Side-chain replacements in a nanobody against an ABM domain-containing protein

The target was an ABM domain-containing protein from Actinomycetes.

Target sequence: MPVMEVTRLRVASDKAAALGEARPAMLAAFSERPGFVRADLVRLSENEWLDLIVWESSADFAESRRRGADSPAVATFFAAIDAVIAGEEGQLWEA

Starting nanobody, numbered sequentially along the chain: QVQLQESGGGLVQPGGSLRLSCAASGTLFYYHATGWYRQAPGKERELVASIASDGNIKYAESVEGRFTISRDNVKNTLYLQMNSLKPEDTAMYYCRDEGTDSWGQGTQVTVSS

Here is the predicted structure of the unmutated complex.
């Protein structure tokens, strides 16, 4: 059952460029993780972002969380984030 | 905001063991380098152990071989396993997130007979 990782992030405005620039390499690394389907990075406001990542299963999402920042590409992306405002897992529901 | 909360301190006899925990909200522990610091009365706060985002670990020489830092990324919890405790390990122990320079309130460890 596919799930969506929904993370609301605080990113200082002077780190926005660094976050965006690090995203392609972070996604390349994430695409090697079991069950990765797709991701969208959304800027909600000057300092708030939404990271939406689809995994094939809850177990695949849990394994991704366990791996954490397992490469320089992922670590560089995470280093730009100031805080996690909220994080949720939801079932992907299709109409 | 990033908030850190330590637990697991207490009074223990020399040679004993304790396990410290640090729970985080407002961040994930693998976002930044994190670690444990301690401060004894009359001394400066010193690094005890750190773990980088990628899992690379460093220890203070005085605790190497006796203390083990670990991180559970799923539970979002940082640990310090302290074995073979000595009176000189007596201190307030603090959890720190290096990227946000955030500190917990500390948990007291007292090693006394």
């Amino acid at each position: 059952m596919p799930v969506m990782e929904v993370t609301r992030l605080r990113v200082a405005s002077d780190k926005a460029a660094a976050l965006g620039e690090a995203r392609p390499a972070m996604l390349a690394a994430f695409s090697e993780r079991p069950g990765f389907v797709r991701a969208d990075l959304v800027r909600l406001s000057e300092n708030e972002w939404l990271d939406l990542i689809v995994w094939e299963s809850s177990a695949d999402f849990a394994e991704s969380r366990r791996r954490g920042a397992d490469s320089p590409a992922v670590a560089t992306f995470f280093a730009a984030i100031d805080a996690v405002i909220a994080g949720e897992e939801g079932q992907l529901w299709e109409a | 905001q990033v908030q850190l909360q330590e637990s697991g301190g207490g009074l223990v006899q020399p040679g004993g063991s304790l396990r410290l925990s640090c729970a985080a909200s407002g961040t994930l522990f693998y976002y930044h380098a994190t670690g444990w610091y301690r401060q004894a009365p009359g001394k400066e706060r010193e690094l005890v152990a750190s773990i980088a985002s990628d899992g690379n670990i460093k220890y203070a020489e005085s605790v190497e071989g006796r203390f083990t830092i670990s991180r559970d990324n799923v539970k979002n919890t940082l640990y310090l396993q302290m074995n073979s405790l000595k009176p000189e390990d007596t201190a307030m122990y603090y959890c720190r997130d290096e990227g946000t320079d955030s500190w917990g309130q500390g948990t007291q460890v007292t090693v006394s007979s």

All structures and binding effects here were predicted from computer models, and none was measured.

Trial 1 made two CDR1 replacements, Y to G at position 30 and Y to H at position 31. Versus the running best, the starting nanobody, the pair was predicted to bind far worse. Binder Y30 had hydrogen-bonded to target R65 and rested against R65, G68, A69 and F78, while binder Y31 covered target F78, I81 and V84. The variant could not be placed reliably, but losing that aromatic surface plausibly hurt.

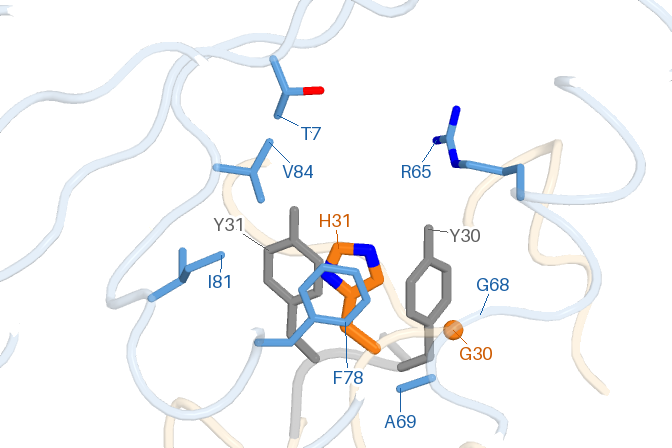
Y to G at 30 and Y to H at 31, old side chains gray and new orange, near target R65, F78 and V84 in blue. Only one of the repeated predictions is pictured each time, with dashes for its possible hydrogen bonds; the text follows the consensus of the predictions, so the two can differ.

Trial 2 changed T to Y at position 27. In comparison to the running best, this binder showed a large loss of predicted affinity. The threonine had only grazed target V84. A bulky ring may not have fitted this part of CDR1, though no dependable model was available to confirm that.

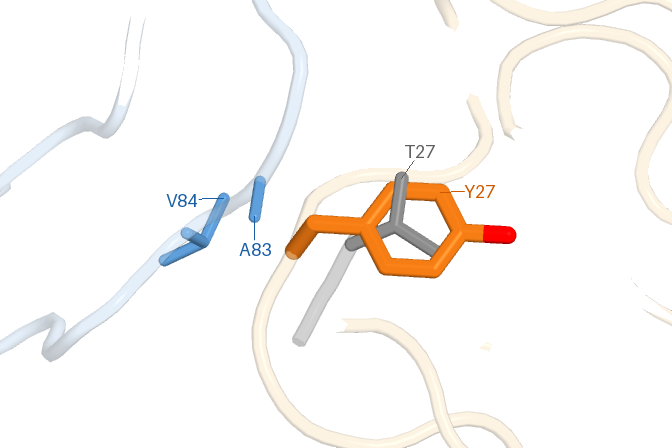
T to Y at 27, overlaid on the earlier pose, beside target A83 and V84.

Trial 3 combined L to A at position 28 with Y to V at position 31. The variant was expected to bind the target much worse. Binder L28 had leaned on target R65, and binder Y31 on the hydrophobic patch around target F78. Shrinking both probably removed useful packing, although the new placement was uncertain.

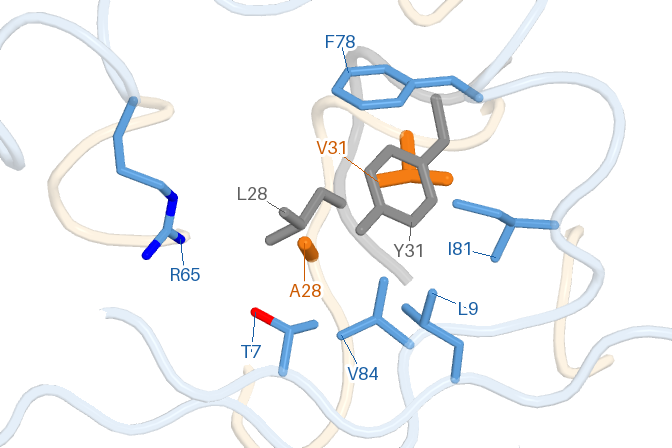
L to A at 28 and Y to V at 31, near target R65, F78 and I81.

Trial 4 introduced Y to H at position 30, Y to F at position 31 and S to P at position 53. Versus the running best, the set bound far worse in the prediction. It altered both contacting tyrosines and a CDR2 serine that skimmed target A69 and A75. With no trustworthy pose, the cause stayed unresolved.

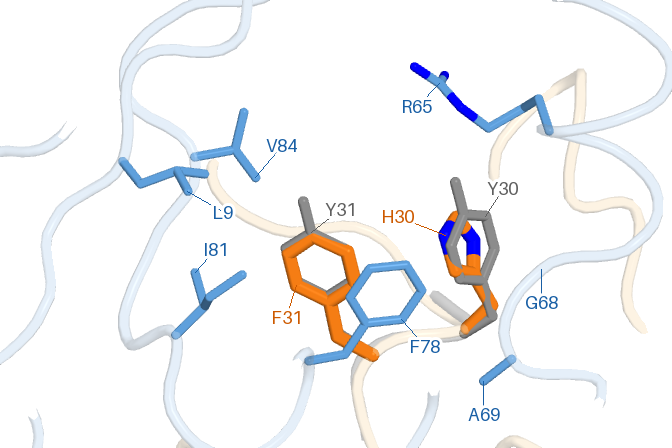
Y to H at 30 and Y to F at 31, near target R65, F78 and V84.

Trial 5 paired L to I at position 28 with Y to G at position 30. This binder showed a large loss of computed affinity, so the starting nanobody remained the running best. The pose shifted, with binder I28 lying against target V84 and G87 rather than R65, and binder G30 hardly reaching target F78. Binder G26 lost its backbone hydrogen bond to target V84. New contacts from binder N73 to target R65 and binder T100 to target A83 apparently did not compensate.

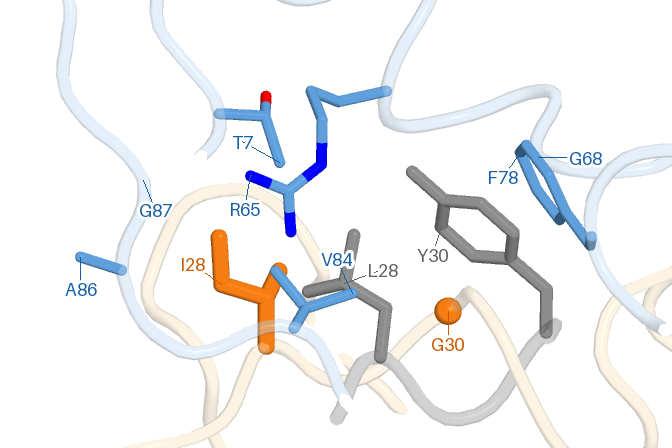
L to I at 28 and Y to G at 30, near target R65, F78, V84 and G87.

Trial 6 changed G to N at position 26, L to F at position 28 and Y to I at position 31. The variant was predicted to bind the target better and became the running best. In a shifted pose, binder residue 26 paired its backbone with target G87 instead of V84. Where leucine had met only target R65, binder F28 spanned the target's helical F61 and R65 and strand residues G87 and E88. Binder I31 still covered target F78 and V84, and binder Y30 gained a hydrogen bond to target E5.

Binder H32 traded its hydrogen bond to the target I81 backbone for packing against V84, and binder N73 moved its bond from the backbone of target R66 to that of R65. A ring bridging helix and strand was a plausible contributor, but no replacement was tested alone.

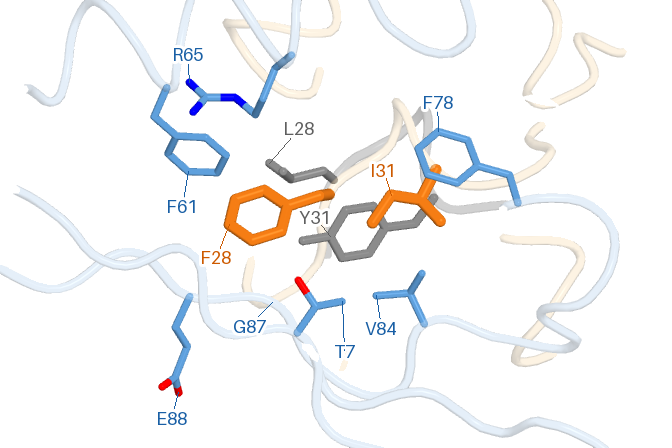
L to F at 28 and Y to I at 31, the old binder overlaid on the new pose, near target F61, R65, F78 and G87.

Trial 7 changed F to R at position 28. Versus the running best, it was predicted to bind worse. Arginine hydrogen-bonded to target T7 and the backbones of V6 and E88, and lay against V84 and G87, but gave up the ring's packing with F61 and R65. Binder Y30 also lost its bond to target E5, and binder N73 some of its hold on target R65. The new polar contacts seemed a poor exchange for the aromatic fit.

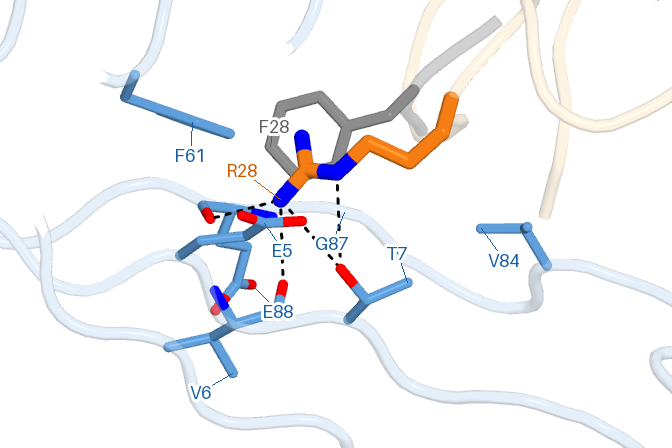
F to R at 28, near target V6, T7, F61 and E88.

Trial 8 combined T to A at position 27, Y to K at position 30 and D to E at position 54. Compared with the running best, this binder showed a steep drop in predicted affinity. Binder T27 and D54 had been peripheral, making the loss of Y30, with its bond to target E5 and packing against F78, the likeliest cause. No reliable pose emerged.

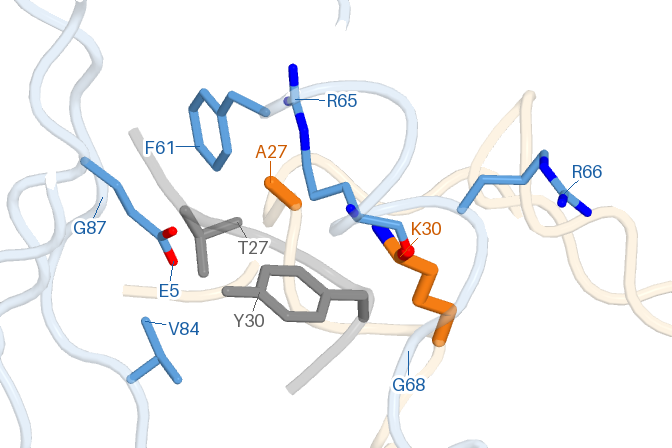
T to A at 27 and Y to K at 30, near target E5, R65 and V84.

Trial 9 introduced T to N at position 27, D to I at position 54 and T to S at position 100. The variant was expected to bind the target much worse. All three original residues had made only glancing contact, and the variant's placement was uncertain, so the contacts did not explain the loss.

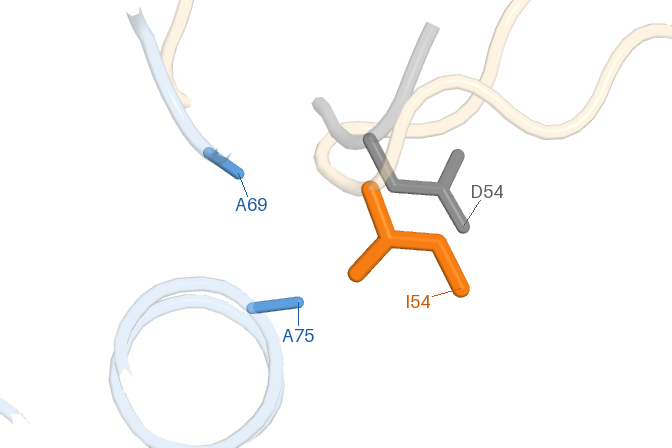
D to I at 54, beside target A69 and A75.

Trial 10 changed H to M at position 32. Versus the running best, it was predicted to bind better and was carried forward. Histidine had rested on target V84 alone, whereas methionine lay along D82, A83 and V84. The flexible chain may have suited this strand better than a rigid ring.

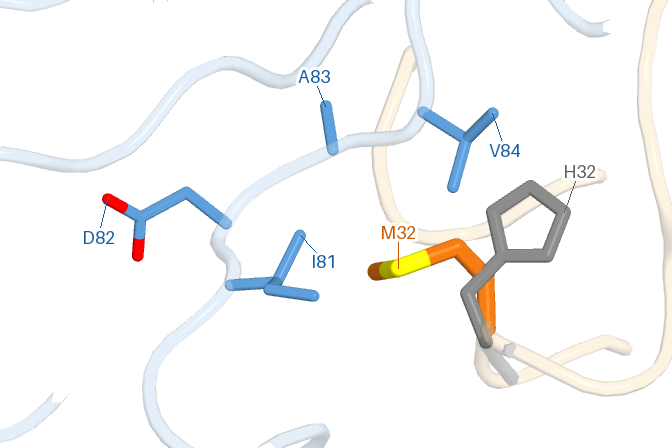
H to M at 32, beside target D82, A83 and V84.

Trial 11 combined Y to T at position 30, M to H at position 32 and G to S at position 99. In comparison to the running best, this binder showed a large loss of modelled affinity. Binder T30 scarcely reached target R65, G68 and F78 and made no bond to E5. Binder H32 and T27 gained hydrogen bonds to the target V84 backbone, and binder S99 met target A83. Those gains apparently could not offset removing the tyrosine and undoing the methionine replacement.

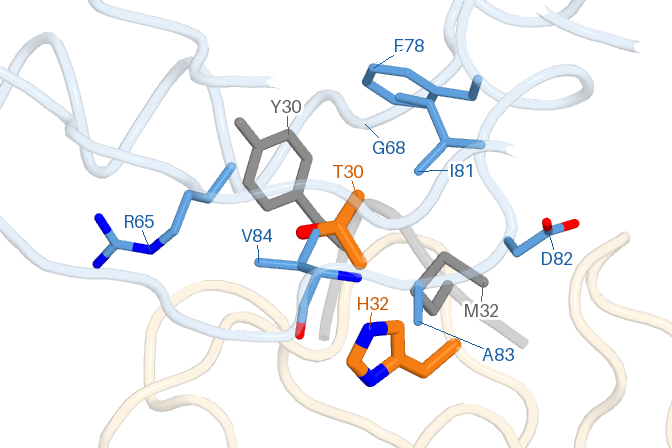
Y to T at 30 and M to H at 32, near target R65, F78 and V84.

Trial 12 changed Y to G at position 30, I to M at position 31 and D to I at position 54. The variant was predicted to bind the target far worse. It had no dependable pose, but binder Y30 and I31 had both pressed against target F78, and replacing them together probably disrupted that hydrophobic cluster.

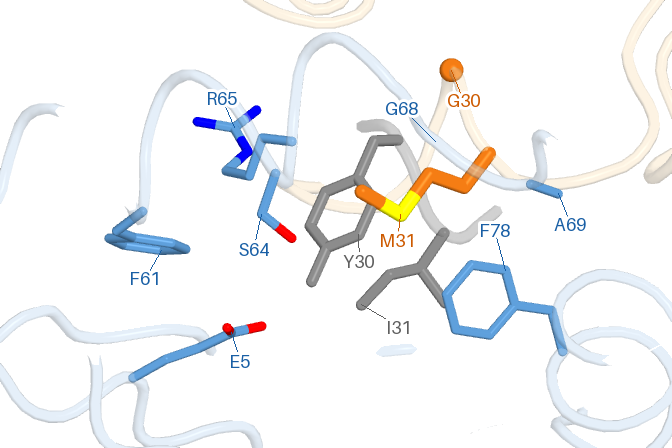
Y to G at 30 and I to M at 31, near target E5, R65 and F78.

Trial 13 paired M to S at position 32 with D to N at position 54. Versus the running best, the pair was computed to bind better, and both replacements were kept. The contacts did not explain this. Binder S32 only brushed target V84, giving up methionine's packing, binder N54 stayed as marginal to target A69 and A75 as aspartate had been, and binder F28 lost a contact with target T7. Removing a negative charge might have helped, but neither replacement was isolated.

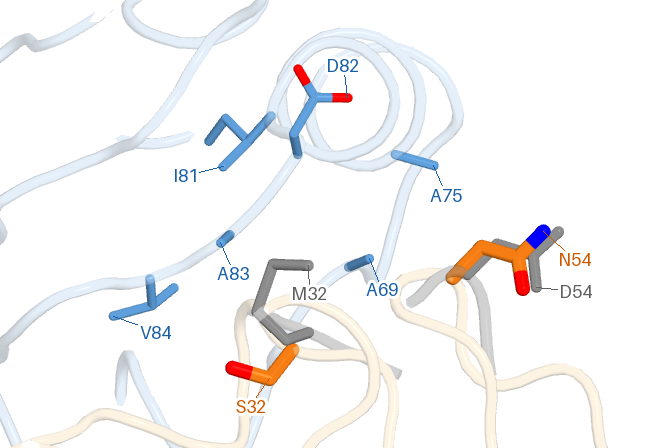
M to S at 32 and D to N at 54, near target A69, A75 and V84.

Trial 14 introduced Y to F at position 30, S to Y at position 53 and G to M at position 99. Against the running best, this binder showed a large loss of predicted affinity. Phenylalanine lacked the hydroxyl that presumably bonded to target E5, and the other replacements added bulk at lightly contacting positions. Either effect could have mattered, and the variant could not be placed with confidence.

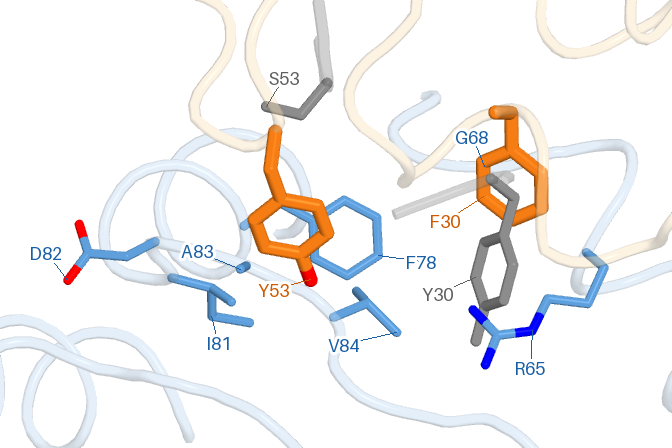
Y to F at 30 and S to Y at 53, near target R65, G68 and F78.

Trial 15 changed S to E at position 53. The variant was expected to bind the target worse. Like serine, glutamate only skimmed target A69 and F78, adding a faint contact with I81. An unpaired charge beside these nonpolar residues may have been costly.

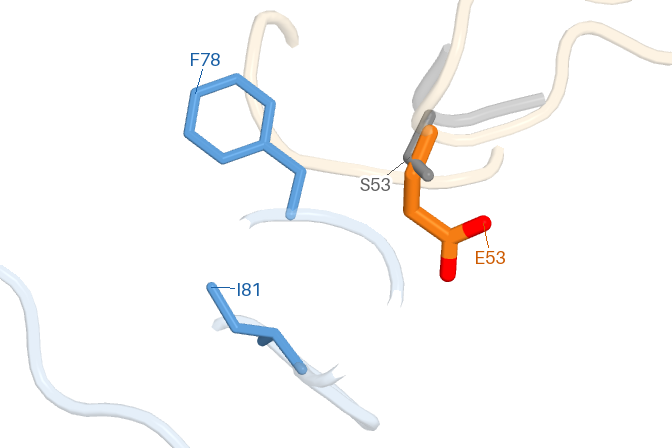
S to E at 53, beside target F78 and I81.

Trial 16 changed T to I at position 100, in CDR3. Versus the running best, it was predicted to bind worse. Both side chains merely grazed target R10, A83, V84 and I85, so the contacts offered no explanation.

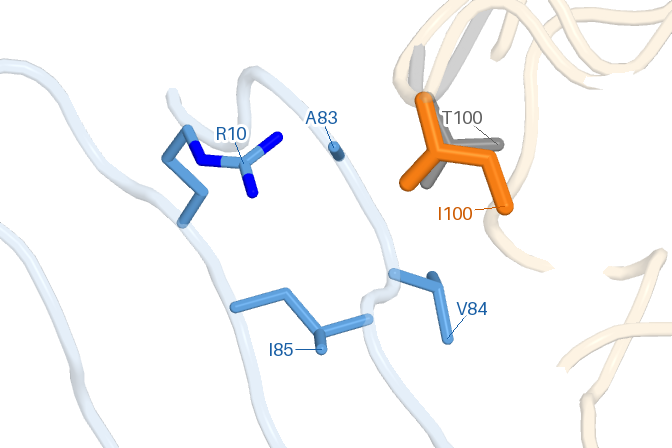
T to I at 100, near target R10, A83, V84 and I85.

The overall best design came from trial 13. It differed from the start by N26, F28, I31, S32 and N54 and was predicted to bind far better, with a confidently modelled interface.

Final sequence: QVQLQESGGGLVQPGGSLRLSCAASNTFFYISATGWYRQAPGKERELVASIASNGNIKYAESVEGRFTISRDNVKNTLYLQMNSLKPEDTAMYYCRDEGTDSWGQGTQVTVSS

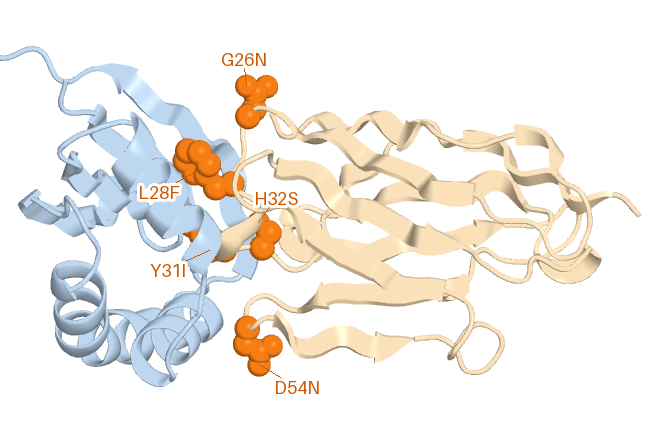
The final complex, target pale blue and binder pale orange, with side chains that differ from the start as orange spheres.

For this target, the predictions favored an interface carried by CDR1. That meant backbone pairing from binder position 26 to target G87, an aromatic ring at binder position 28 between the target's helix and strand, and a hydrophobic side chain such as isoleucine at binder position 31 against target F78 and V84. Tyrosine at binder position 30 supplied both packing and a hydrogen bond to target E5. Every variant lacking it fared far worse, although each carried other replacements too. Binder framework residues N73 and V74 added hydrogen bonds and packing around target R65.

At the binder's edges, the predictions favored serine at 32 together with asparagine at 54, and keeping small polar residues at 27, 53 and 100. They argued against tyrosine at 27, arginine at 28, glutamate at 53 and isoleucine at 100.